Engineer: The target is a DNA-binding HTH domain-containing protein from Acinetobacter, or one domain of it: MAQKVATPLIQVDPAVFTRFIQENDGAVRGLLLSQLEDILIQGCMAVYGNNQTRIAEALGVNRGTLRTRMKELGYIGL

The starting binder is a 114-residue nanobody: QVQLQESGGGLVQAGGSLRLSCAASGSVPSTGARGWYRQAPGKQREFVAISREIVTIYAGSVKGRFTISRDNAKNTVYLQMNSLEPEDTAVYYCNVVYGGEDYWGQGTQVTVSA

Folding the sequences together gives this model.
Amino acid sequence: MAQKVATPLIQVDPAVFTRFIQENDGAVRGLLLSQLEDILIQGCMAVYGNNQTRIAEALGVNRGTLRTRMKELGYIGL
Amino acid sequence: QVQLQESGGGLVQAGGSLRLSCAASGSVPSTGARGWYRQAPGKQREFVAISREIVTIYAGSVKGRFTISRDNAKNTVYLQMNSLEPEDTAVYYCNVVYGGEDYWGQGTQVTVSA
């Protein structure tokens, strides 16, 4: 049974967010989602270790997707 | 070799403040995610906060009292801890994952007296 997050856990400074939008026109969605994904992968590794199957399961993505993201984010080599 | 060094811990009275630093070696990207964890005696290590660029996630128990900030030029992440409580007493560890491996600092002791 999935646990609903009871309180907001994510914070972005409002002034920083405004500047981010203005400075990254055309790329805002991809850049912000990438930051969140990086944080989630790191958190999963702190909990589960370098277990890509378990990390992928926790994130709700397949292993191929996880591996691609990990390479792009610098967690594993090419 | 990746190296992380925490500093800034100490003894403080309840209600006080401390600022922790985590300096990383130059081989670790300054834009990557950096996490803070803590471990009190007899307890498991617990998540405190993690930040990458403009996104930060805090544990509920420290939300509103702790703030992460970054100095990318120094490859350093800070944890500003305000309104400290005795329950915040722990060894605080900085964490980064780079090249598929976990890296942890040696930790810095924070002690909050009643």

Numbering runs sequentially along each chain, with no antibody scheme. What is the site like?

Analyst: The binder's CDR2 pairs with a target strand at L9 and Q11 and lies against a target helix around Q35 and I39. CDR3 meets the target farther along, at Q42, M45 and Y75. All structures and outcomes here are computed rather than measured, and real binding may differ.

Engineer: The first round is Y58R with V96F. In CDR2, Y58 pairs backbones with target L9 and rests on Q11; in CDR3, V96 grazes target Q42. Does the variant bind better?

Analyst: No, it is predicted to bind worse. No reliable pose emerges, so contacts cannot show which substitution is responsible. The start remains the reference, the best design so far.

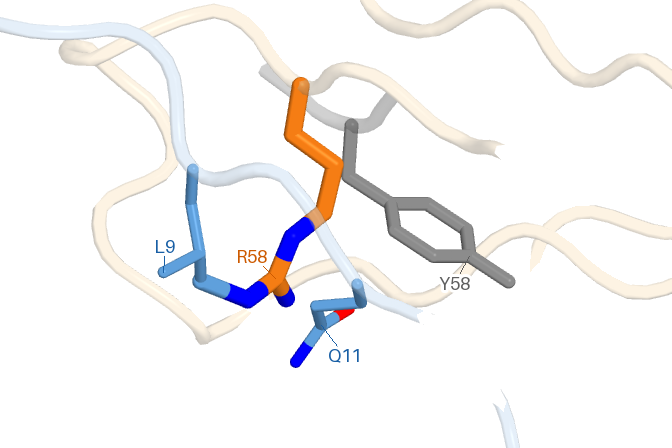
Y58R near target L9 and Q11, with the old side chain gray, the new one orange and target residues blue. In every panel, a dashed line is a polar contact in that particular model; the text goes by what most predictions agree on, which may be fewer bonds.

Engineer: Next are G35N and R52Y. G35 in CDR1 skims target Q42. R52 in CDR2 lies against target Q35, D38 and I39, forming a salt bridge with D38. How does recognition change?

Analyst: Predicted recognition worsens, and the placement is uncertain. Tyrosine cannot make the salt bridge, and either new side chain may fit poorly against the helix.

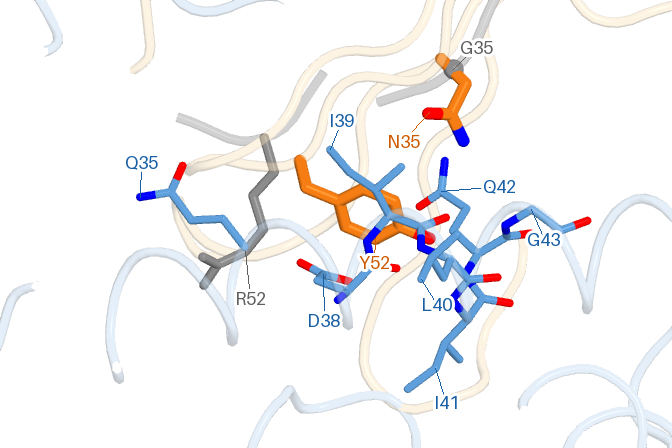
G35N and R52Y laid onto the earlier pose, near target Q35, D38, I39 and Q42.

Engineer: In CDR2, I50 presses on target I39 and Q42, while S51 brushes target I39. Can I50V with S51V out-bind the reference?

Analyst: No, it falls short in the prediction, with no dependable pose. Shortening I50 may loosen the packing, or valine at 51 may disturb the loop.

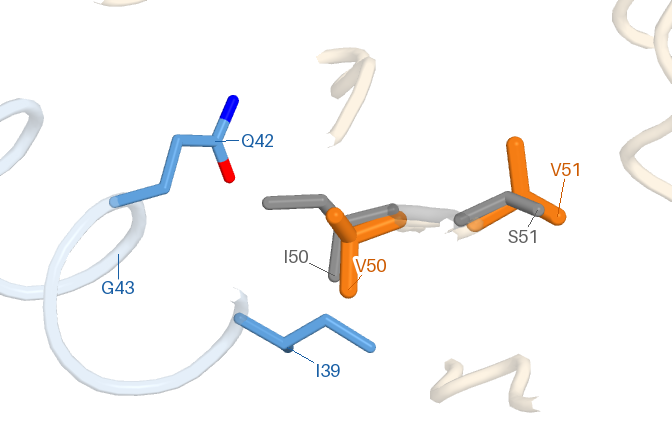
I50V and S51V beside target I39, Q42 and G43.

Engineer: Y58T replaces the ring resting on target Q11, and E101V replaces a CDR3 residue that hardly reaches target Y75. Do they weaken or strengthen binding?

Analyst: Neither; predicted binding is steady, and the reference stays. T58 keeps the backbone bond to target L9 but leaves Q11, V101 has no lasting contact, and binder E53 loses target Q35. The ring appears dispensable.

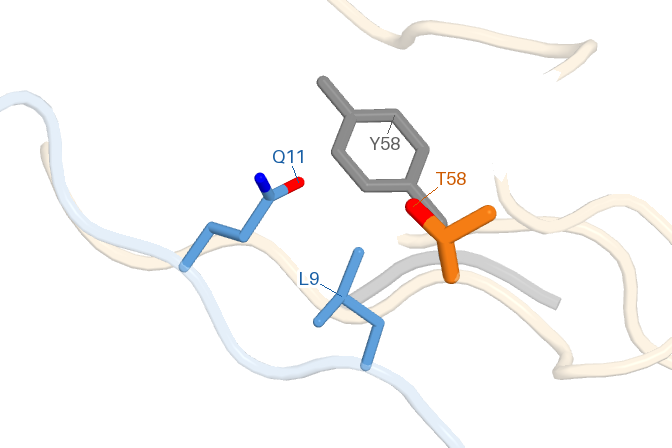
Y58T beside target L9 and Q11.

Engineer: What is the impact of I50F with I57T? Both CDR2 isoleucines touch target I39, with I50 also on target Q42 and I57 on target I10.

Analyst: Computed binding strength decreases, and no clear pose remains. Phenylalanine could crowd the helix, while threonine brings a hydroxyl to a hydrophobic patch.

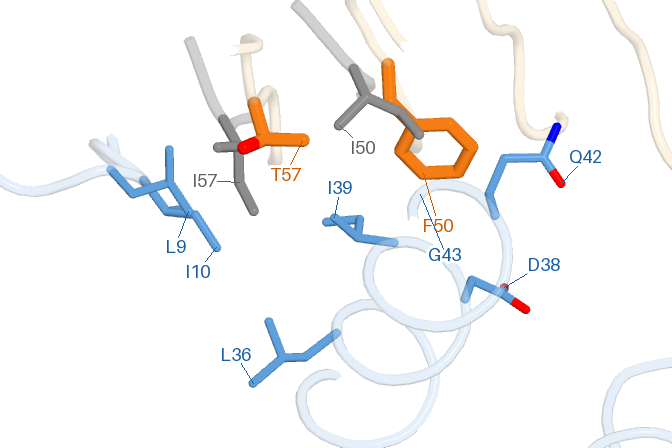
I50F and I57T among target I10, I39 and Q42.

Engineer: In CDR3, V97 contacts target Q42, M45 and Y75, and the backbone of G100 hydrogen-bonds to target N50 and Y75. Is binding better with V97N and G100L?

Analyst: No, it is expected to be worse, and the binder cannot be placed reliably. Asparagine may sacrifice nonpolar packing, and leucine may resist a turn that glycine allows.

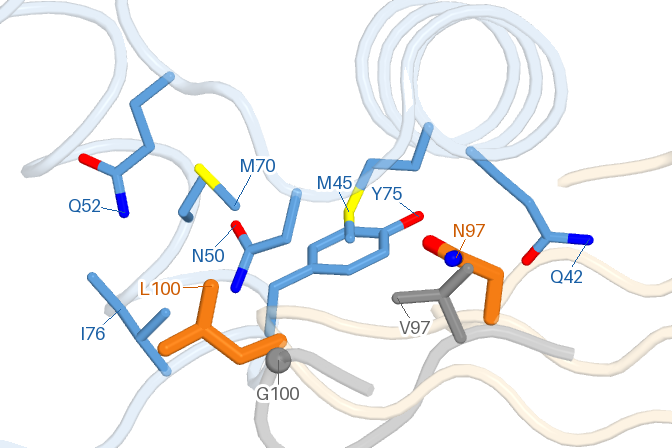
V97N and G100L laid onto the earlier pose, near target Q42, M45, N50 and Y75.

Engineer: Now G35S with I54L. G35 is marginal at target Q42, whereas I54 in CDR2 nestles among target V12, V16, F20 and L32. How does this alter recognition?

Analyst: Modelled recognition worsens, leaving no trustworthy contacts. Leucine is isoleucine's size but branches differently, so the pocket may select for shape, though the serine could also be responsible.

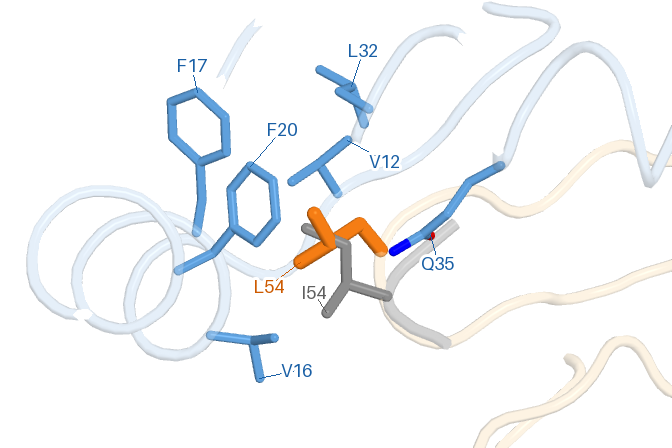
I54L among target V12, V16, F20 and L32.

Engineer: I57L changes the residue on target I10 and I39, and V97P changes one with a backbone hydrogen bond to target Q42. Can this variant out-bind the reference?

Analyst: No, it is predicted to fall short, without a settled pose. Proline lacks an amide hydrogen and restricts the backbone, which might disrupt CDR3. Leucine's share is unknown.

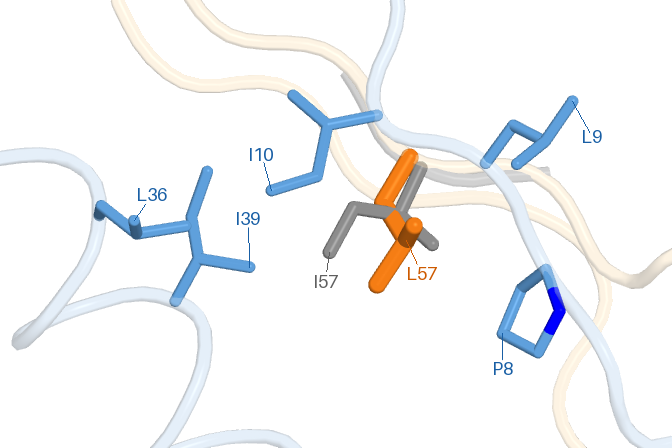
I57L beside target I10, L36 and I39.

Engineer: A33 in CDR1 sits against target I39 and Q42, and Y98 in CDR3 just reaches target G74. Do A33T and Y98H weaken or strengthen binding?

Analyst: They weaken predicted binding, and the arrangement is uncertain. Position 33 may have little room for a branched side chain, but histidine is not ruled out.

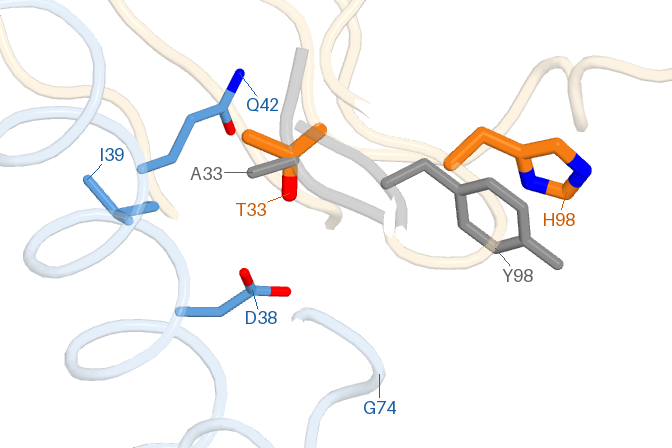
A33T and Y98H near target I39, Q42 and G74.

Engineer: R52Y again replaces the partner of target D38, now alongside V55F. V55 in CDR2 lies on target Q35, L36 and I39. What is the impact?

Analyst: Expected binding strength decreases, with no convincing pose. Two aromatic rings may be too bulky for this helix face.

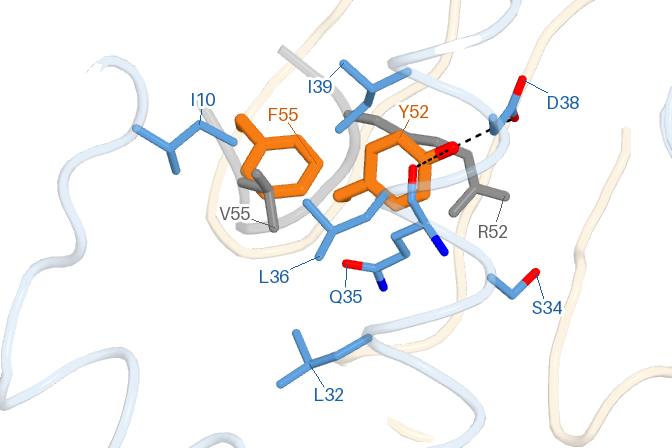
R52Y and V55F against target Q35, L36, D38 and I39.

Engineer: This round combines V55L, at that same helix contact, with Y58T, beside target L9 and Q11. Does it bind better?

Analyst: Yes, it is predicted to bind better and becomes the reference. L55 keeps valine's contacts and adds target V12, while T58 retains the backbone bond to target L9. Since Y58T tied when paired with E101V, leucine's reach plausibly helps, but neither substitution is isolated.

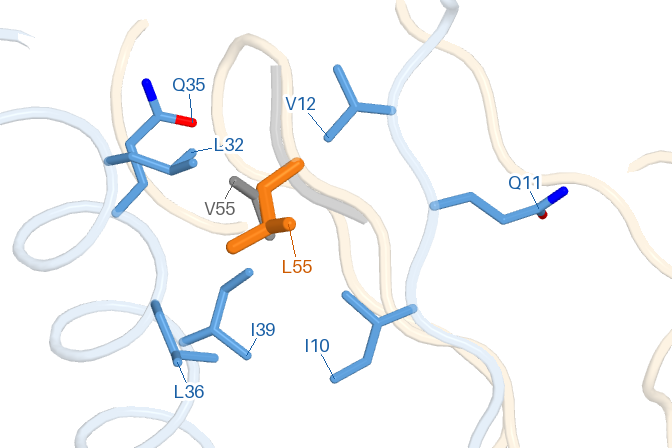
V55L among target V12, Q35, L36 and I39.

Engineer: On that background come I57V and D102L. I57 touches target I10 and I39, and D102 in CDR3 only brushes target M45 and A46. How does recognition change?

Analyst: Predicted recognition improves, and both carry forward. V57 keeps the same partners, and L102 settles against target Q42, M45 and A46, although binder E53 loses its hydrogen bond to target Q35. Leucine probably suits that largely nonpolar patch better than a carboxylate, though valine may contribute too.

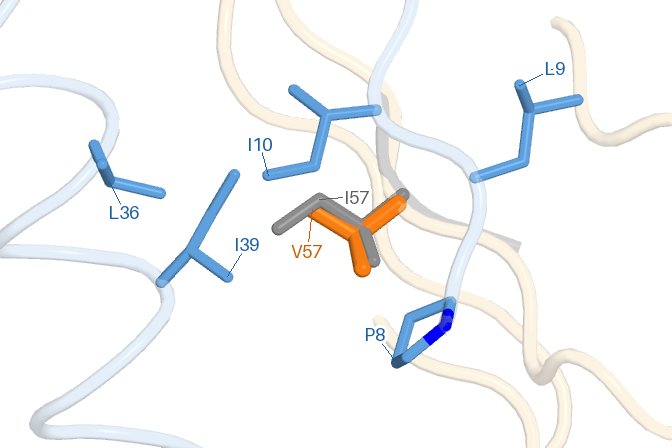
I57V beside target I10, L36 and I39.

Engineer: R52G removes the side chain bridging to target D38, and T56R changes a CDR2 residue that pairs backbones with target Q11. Can they out-bind the reference?

Analyst: No, the prediction is a tie, so neither is kept. G52 scarcely meets the helix, R56 preserves the pairing, and binder E53 trades packing on target Q35 for a backbone hydrogen bond. The salt bridge seems nonessential, at least in this combination.

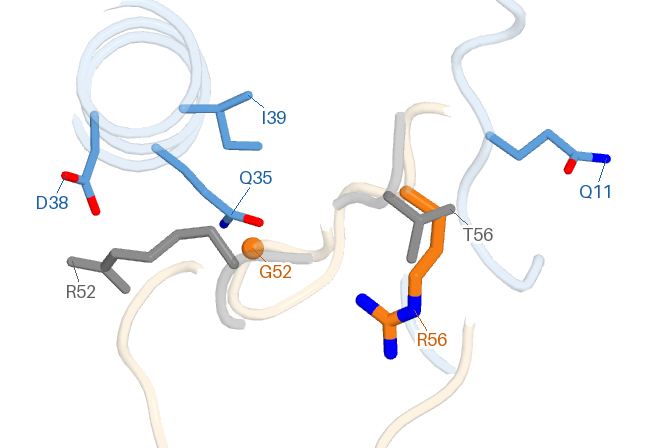
R52G and T56R near target Q11, Q35, D38 and I39.

Engineer: R52T replaces the same arginine, and T58Y restores tyrosine where the backbone bonds to target L9. Does binding weaken or strengthen?

Analyst: Modelled binding weakens greatly. T52 hydrogen-bonds to target Q35 but loses D38. Y58 touches target Q11 but loses the L9 bond, and binder I54 shifts from target L32 toward Q35. Tyrosine made that backbone bond at the start, so the combination or its background may be displacing CDR2.

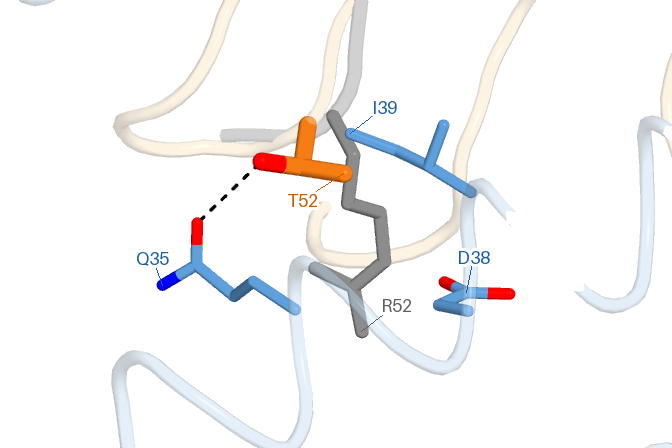
R52T beside target Q35, D38 and I39.

Engineer: In the reference, L55 now contacts target I10, Q35, L36 and I39, and G99 in CDR3 grazes target Y75. What is the impact of L55V with G99R?

Analyst: Computed binding strength increases, giving a new reference. R99 reaches target L78, perhaps through its aliphatic stem. V55 touches only target Q35 and I39 but regains a backbone bond to Q35, and binder I54 gains one to target D13. Leucine is apparently unnecessary here, though the credit cannot be divided.

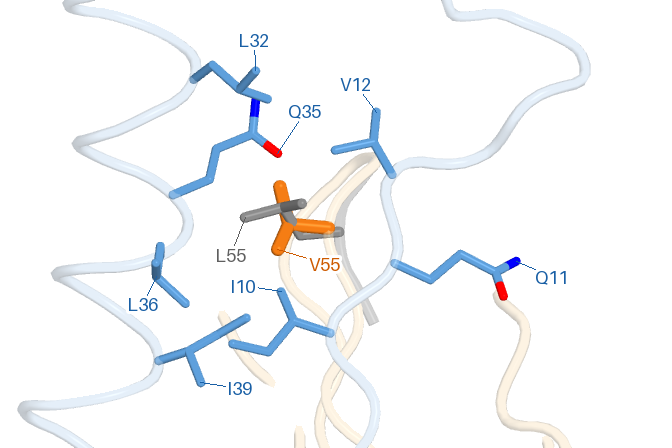
L55V among target I10, Q35, L36 and I39.

Engineer: I54 occupies the pocket of target V12, V16, F20 and L32, with V55 next door on target Q35 and I39. Is binding better with I54L and V55Y?

Analyst: No, it is predicted to be far worse, with no credible pose. This echoes the earlier losses involving leucine at 54 or a ring at 55 and suggests tight shape limits, though neither appears alone.

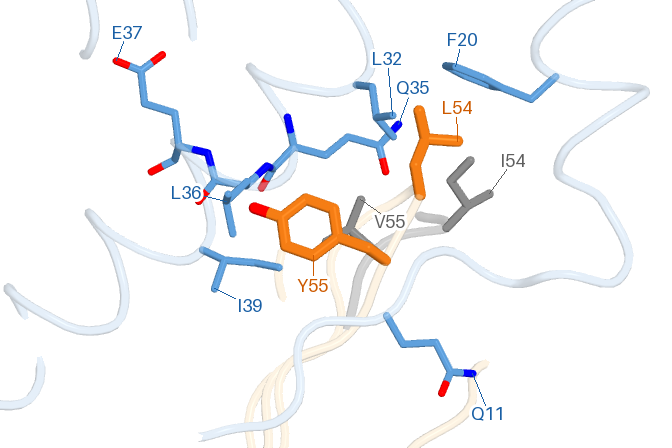
I54L and V55Y laid onto the earlier pose, near target F20, L32, Q35 and I39.

Engineer: Which design is best overall?

Analyst: The one carrying I57V, Y58T, G99R and D102L, with position 55 back to valine. It is predicted to bind far better than the start, with moderate confidence in its interface: QVQLQESGGGLVQAGGSLRLSCAASGSVPSTGARGWYRQAPGKQREFVAISREIVTVTAGSVKGRFTISRDNAKNTVYLQMNSLEPEDTAVYYCNVVYRGELYWGQGTQVTVSA

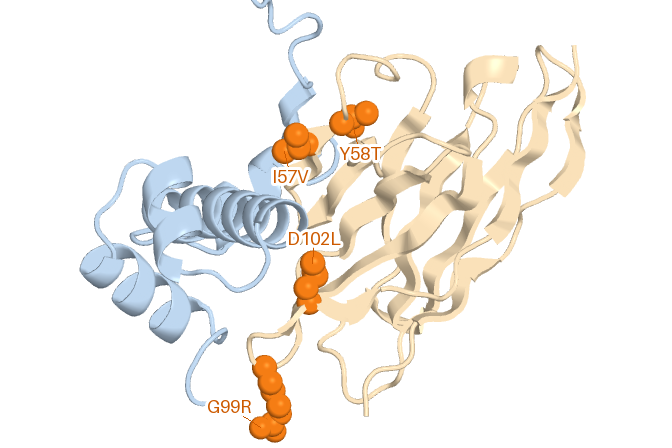
The final complex, with the target pale blue, the binder pale orange and side chains differing from the start as orange spheres.

Engineer: What does this target want from a binder?

Analyst: The predictions favor aliphatic side chains in CDR2: isoleucine at 54 in the hydrophobic pocket, and isoleucine at 50, valine or leucine at 55 and valine at 57 around target I39. Binder positions 56 and 58 pair backbones with the target strand, and threonine serves at both. Binder R52 bridges to target D38, though one variant ties without it.

In CDR3, they favor keeping V97 and G100 against target Y75, with leucine at 102 on target M45 and A46 and arginine at 99 reaching target L78.

They disfavor variants with rings at binder positions 50, 52 or 55, leucine at 54 or 100, larger residues at 33 or 35, asparagine or proline at 97, or R52T together with T58Y. Every substitution comes in a pair, so each single-position preference remains an inference.